The target is the regulatory protein ArsR from Burkholderiales.

Target sequence: MPSTSPSLPRPSSAAPPPLDPQALRQAAVQAVARLKVLANEDRLLLLCQLSQGEMCVSELEACLDIRQPTLSQQLGVLRRQGVVATRREGKNIHYRVADPALLEVLAVLYRLYCPKE

Starting binder: NNLTPAQRRRFNEAFDEFIGLLRFLALVIQDMVRAGGSDIAELRDMLQTLQQLFRIVVRHRVRKGYMNAQNVRDARELRRLFREVQREFDAN

This is the structural model for those sequences.
Amino acid sequence: MPSTSPSLPRPSSAAPPPLDPQALRQAAVQAVARLKVLANEDRLLLLCQLSQGEMCVSELEACLDIRQPTLSQQLGVLRRQGVVATRREGKNIHYRVADPALLEVLAVLYRLYCPKE
Amino acid sequence: NNLTPAQRRRFNEAFDEFIGLLRFLALVIQDMVRAGGSDIAELRDMLQTLQQLFRIVVRHRVRKGYMNAQNVRDARELRRLFREVQREFDAN
């Protein structure tokens, strides 16, 4: 729904999908529930950074002003919620954003929070 | 943090795009409040989510000095909409 949802530009005029008011409301409920994970500054920054590529805890700690143990606790919550997924590489665990709809929003937010120096 | 003019332009466009998303969702919430039949507590929580996210993003942009005139106008308009929707909750 993120690429064709009411929160994004409508599809092309050639064959727009039918939207009724109830479907629009349900999509909005789902979209806001997804955005709730971002309504915390630490989580927003963490997810914006992860949206650009996999990172392990030490890499995230180096580029974010988020103290341990909060960083590890937030990653654990996000993993249990399915927002991030993990991949083992040697002794390190790498995190990535696992929610495609959230990735689209985070692409926009990344430009707001993590500008290239 | 020295942004090039091109980076600053894209940066400001991203802000207005994000504010547009929040505005659209706030309008849908407003429609749901007016239509009735929805769980008011759920709708209030949804509005609070949008408000929290709005505050986080605007505070960051203001702190960094990145707000242009269009950003300020768009943020002001959304803030007015949030207050309007909040008043409709308080009326119910």

All structures and binding effects described here are computed predictions, and none has been measured at the bench.

Step 1. The binder bearing R10→E, E42→H and F89→I is predicted to stick to the target better than the starting design. E10, on the first helix, forms a salt bridge with target R111, where R10 had no lasting contact. Position 42 still only grazes target V29, and 89 stays off the interface. The bridge is the visible difference, but no single change can take the credit. This variant becomes the template, the best design so far, on which changes are made until a better one replaces it.

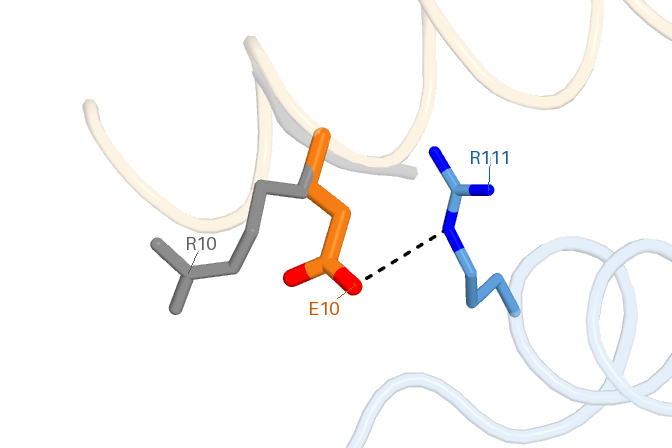
R10→E beside target R111, with the old side chain gray, the new one orange and the target blue. In every panel, a dashed line is a polar contact in that particular model; a bond that most other predictions lack is treated as absent in the text.

Step 2. The variant with E13→R, A14→S, L21→Q and L50→M is expected to bind less tightly than the template. S14 hydrogen-bonds to target R111 and M50 rests against target V32, but positions 13 and 21 lose their light contacts, and binder Q7 loses its hydrogen bond to the target K116 backbone. The new contacts apparently do not compensate.

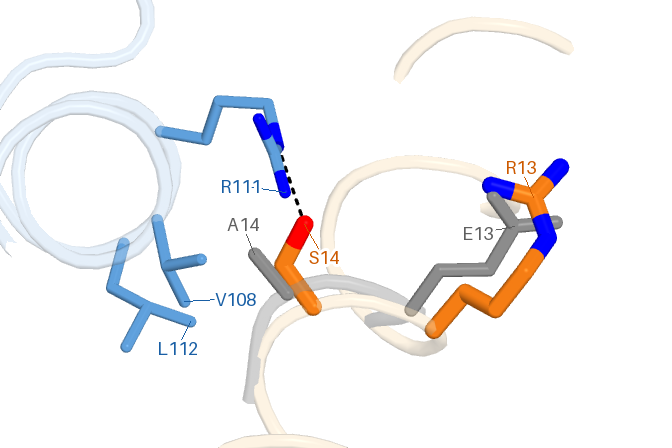
A14→S and E13→R with target V108, R111 and L112.

Step 3. Modelled binding under F11→Y, F15→Y and L22→Y is severely impaired. Y11 lets go of target R111 and Y15 draws back from target L112, although Y22 lies closer against target L35. The added hydroxyls may be hard to accommodate on this largely nonpolar surface.

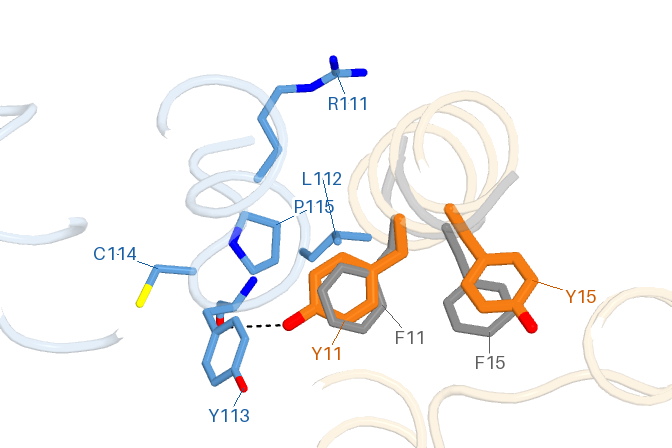
F11→Y and F15→Y along target R111 to P115.

Step 4. As a result of E10→Y, D31→L and I56→V, predicted affinity falls sharply. The first two changes remove salt bridges to target R111 and R25. On the second helix, V56 is one carbon smaller than isoleucine and keeps target N40 and E41, but loses A39 and the hydrogen bond from its backbone to target Y113.

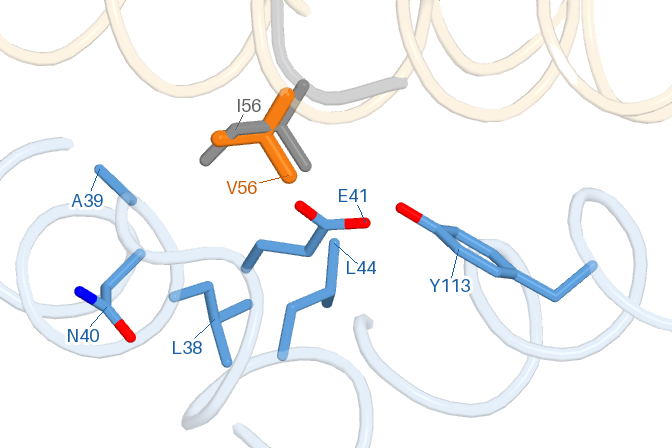
I56→V among target A39, N40, E41 and Y113.

Step 5. For E10→I, E17→N, F24→R and D45→G, the computed consequence is a loss in complex formation. The salt bridges from binder E10 and E17 to target R111 disappear, as does the one from D45 to target K36, and R24 abandons target L24. Removing so much charge pairing at once is a plausible cause.

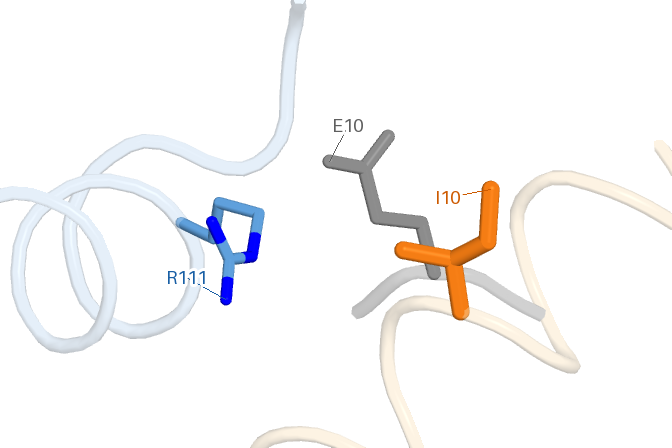
E10→I next to target R111.

Step 6. Versus the template, the variant with E13→Q, E17→T and I56→R is predicted to bind far worse. Neutral T17 cannot form a salt bridge with target R111. R56 hydrogen-bonds to the target A39 backbone but gives up isoleucine's snug fit along A39 to E41, and binder L53 comes away from target L38.

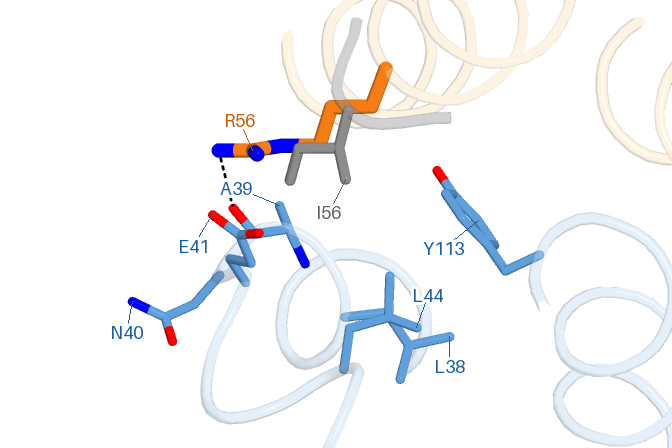
I56→R with target L38 to E41, L44 and Y113.

Step 7. The binder bearing F11→L, M46→I, T49→E and R61→F is predicted to hold the target far more weakly than the template. In the template, F11 and R61 meet target L112, while M46 and T49 cover target V32 and its neighbours. The variant cannot be placed reliably on the target, so its contacts offer no explanation.

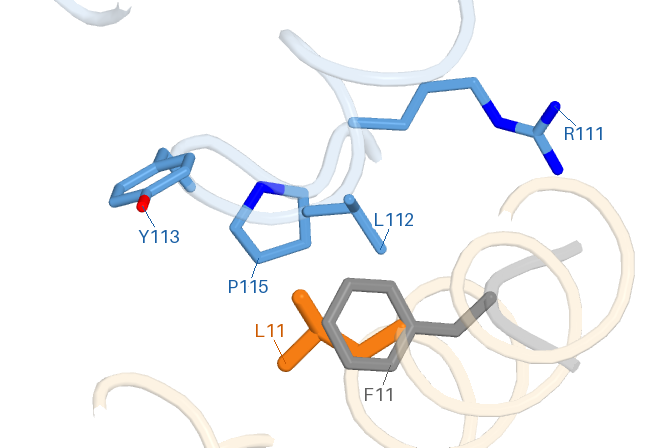
F11→L with target R111, L112, Y113 and P115.

Step 8. The variant with E10→Q, L25→E, D45→Y and I56→W is expected to bind much less tightly than the template. E25 brings a charge to where leucine lay against nonpolar target A28 and V32. Bulky W56 retains only target E41, and the salt bridges from positions 10 and 45 give way to hydrogen bonds. Both shape and polarity seem poorly matched.

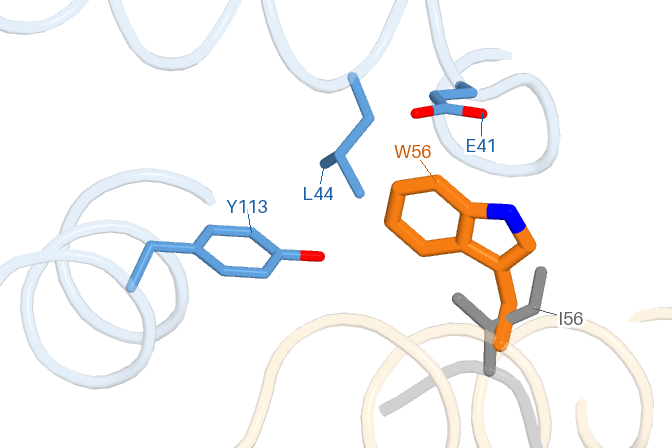
I56→W near target E41, L44 and Y113, with the old binder laid onto the new pose.

Step 9. Modelled binding under E17→W, D31→G, D45→A and L50→M is impaired. W17 finds target L8 and V108, and M50 meets target V32, but the replaced acids no longer pair with target R111, R25 and K36. Extra nonpolar contact appears not to repay those salt bridges.

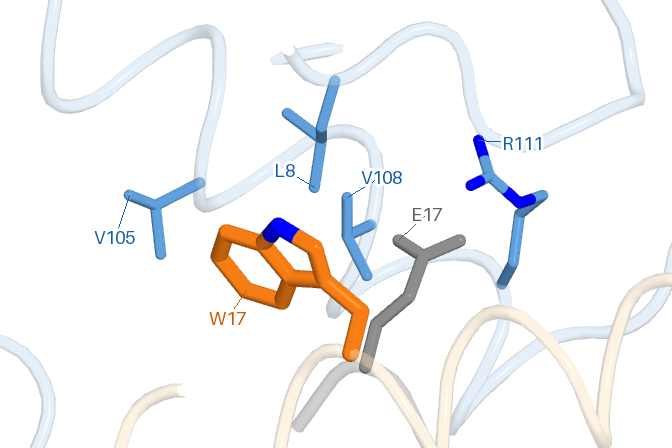
E17→W among target L8, V105, V108 and R111.

Step 10. With L25→M, M46→Y and R61→E, predicted affinity decreases greatly. M25 shifts from target A28 toward A31, Y46 still covers target V29 and V32, and E61 only brushes target L112. Binder F11 and F24 also lose contacts, which suggests that the first helix sits differently.

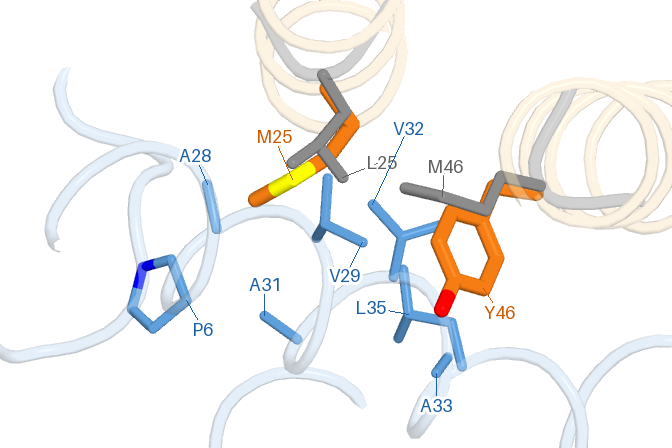
L25→M and M46→Y facing target A28, V29, A31 and V32.

Step 11. Together, L3→V, E10→I, F24→G and L50→I make about no difference to computed complex formation, and the template stays. Positions 3, 10 and 24 lose touch with target P115, R111 and L24 respectively, while I50 settles against target V32. Either the lost contacts, including the E10 salt bridge, matter little, or I50 offsets them.

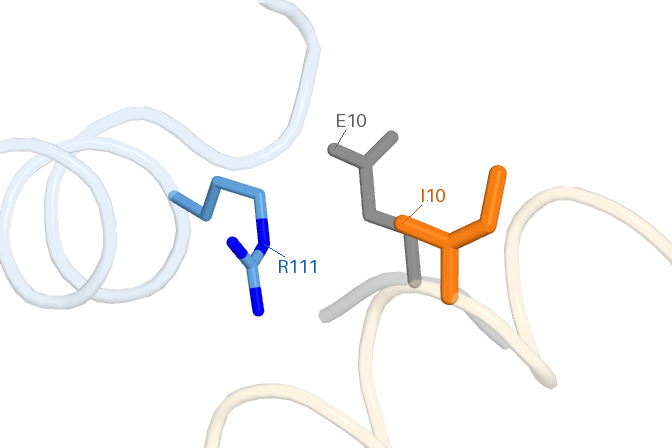
E10→I and target R111.

Step 12. Against the template, the variant with A14→V, F18→Y and L50→D is predicted to bind much worse. The larger V14 loses target R111, as does binder E17, while Y18 keeps target L109 and L112. D50 makes no lasting contact, and binder T49 parts from target L35. Crowding at 14 or a charge beside a nonpolar patch could be responsible.

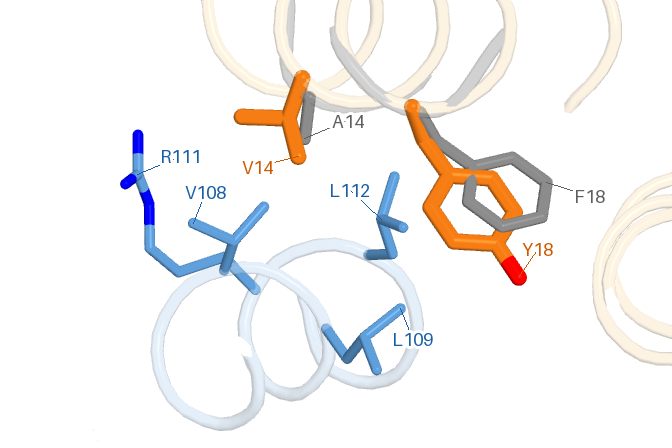
A14→V and F18→Y with target V108, L109, R111 and L112.

Step 13. The binder bearing A14→S, M46→V and I56→T is predicted to stick far worse than the template. The original residues touch three separate target patches, around L112, V32 and N40. No trustworthy arrangement emerges for the variant, so a loss of nonpolar packing is only a guess.

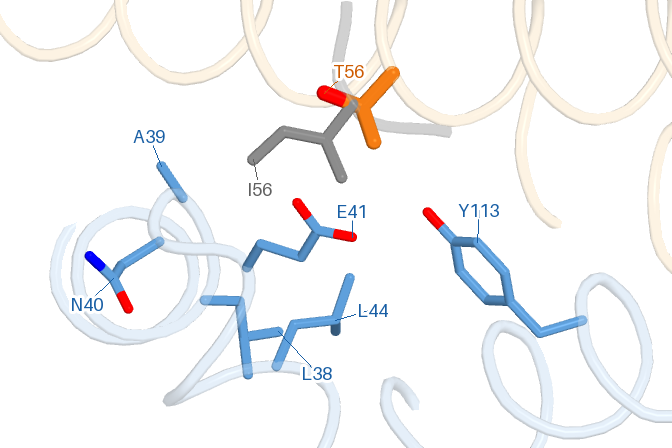
I56→T with target A39, N40, E41 and Y113.

Step 14. The variant with L3→Y, F15→N and Y66→A is expected to bind more tightly than the template, and replaces it. Y3 keeps its loop against target P115, A66 leaves that proline, and N15 only skims target L112. Elsewhere, binder E17 gains target V108 and binder M32 gains target V29, while F11 loses target R111. These mixed shifts do not clearly explain the gain.

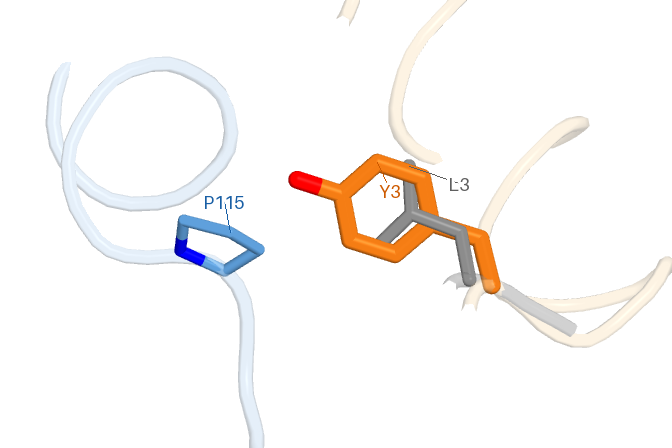
L3→Y beside target P115.

Step 15. Modelled binding under N15→I, L21→F, L50→V and Q52→M is weakened. I15, F21 and M52 all make fuller contact, with target L112, L35 and V105, and A39 respectively. However, binder H60 loses target Y113, E17 loses target V108, and R63 loses its salt bridge to target E41. Closer packing in one place may disturb the fit in another.

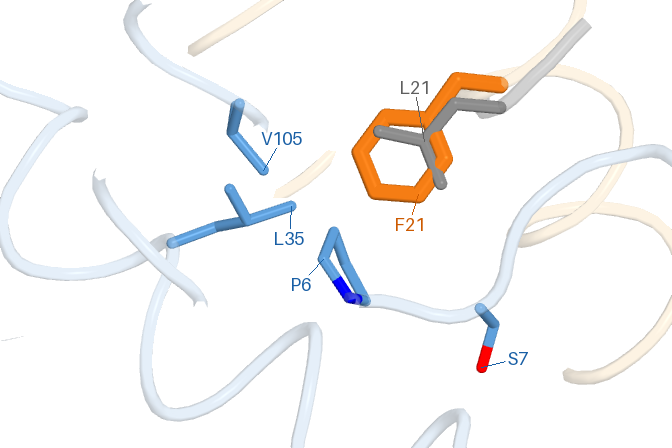
L21→F among target P6, S7, L35 and V105.

Step 16. As a result of E10→R, N15→E and L22→R, predicted affinity drops steeply. In the template, E10 pairs with target R111, while N15 and L22 lie at the edge of target L112 and L35. Charges may be unwelcome beside those leucines, but the variant's placement is too uncertain to tell.

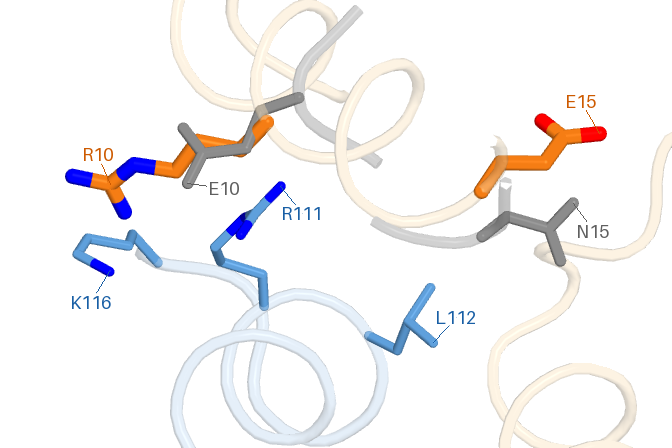
E10→R and N15→E near target R111, L112 and K116, with the variant laid onto the earlier design's pose.

Step 17. For Y3→L, E10→R, R61→L and A66→Y, the computed consequence is a gain in complex formation, and all four are kept. L61 sits against target L112, which arginine only grazed, and binder V57 gains target Y113. L3 and Y66 both meet target P115, with L3 also reaching K116. R10 gives up the bridge to target R111, so better nonpolar packing is the likelier source of the gain.

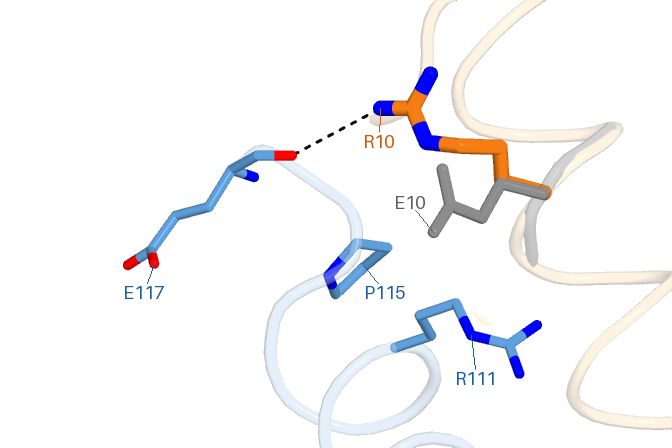
E10→R with target R111, P115 and E117.

The step 17 variant is the best overall and is predicted to bind far better than the start, in a confidently modelled complex. Its net changes are F15→N, E42→H, R61→L and F89→I.

Final binder: NNLTPAQRRRFNEANDEFIGLLRFLALVIQDMVRAGGSDIAHLRDMLQTLQQLFRIVVRHLVRKGYMNAQNVRDARELRRLFREVQREIDAN

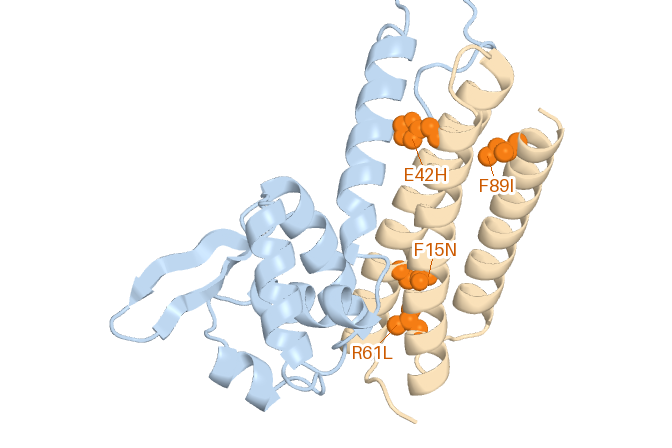
The whole final complex, with the target pale blue, the binder pale orange and the side chains that differ from the start as orange spheres.

The predictions favor a binder that lays two helices across the target's nonpolar patches, although every step combines changes and each positional preference is therefore an inference. Around target L109, L112 and P115, they favor phenylalanine at binder 11 and 18, a small alanine at 14 and leucine at 61. Against target A28 to L38, they favor L25, M46 and T49, alongside the unvaried L53. At target A39 to E41, they favor isoleucine at 56: every variant with a smaller, larger, polar or charged residue there fares far worse, as does every variant that replaces M46.

Around this core, the predictions favor acids at binder 17, 31 and 45 to pair with target R111, R25 and K36. Binder positions 3, 10 and 24 appear more forgiving, and 15 does not need a large nonpolar side chain. The changes to avoid are charges at binder 22, 25 or 50, hydroxyls on the rings at 11 and 18, and added bulk that wins a local contact at the expense of established packing and salt bridges.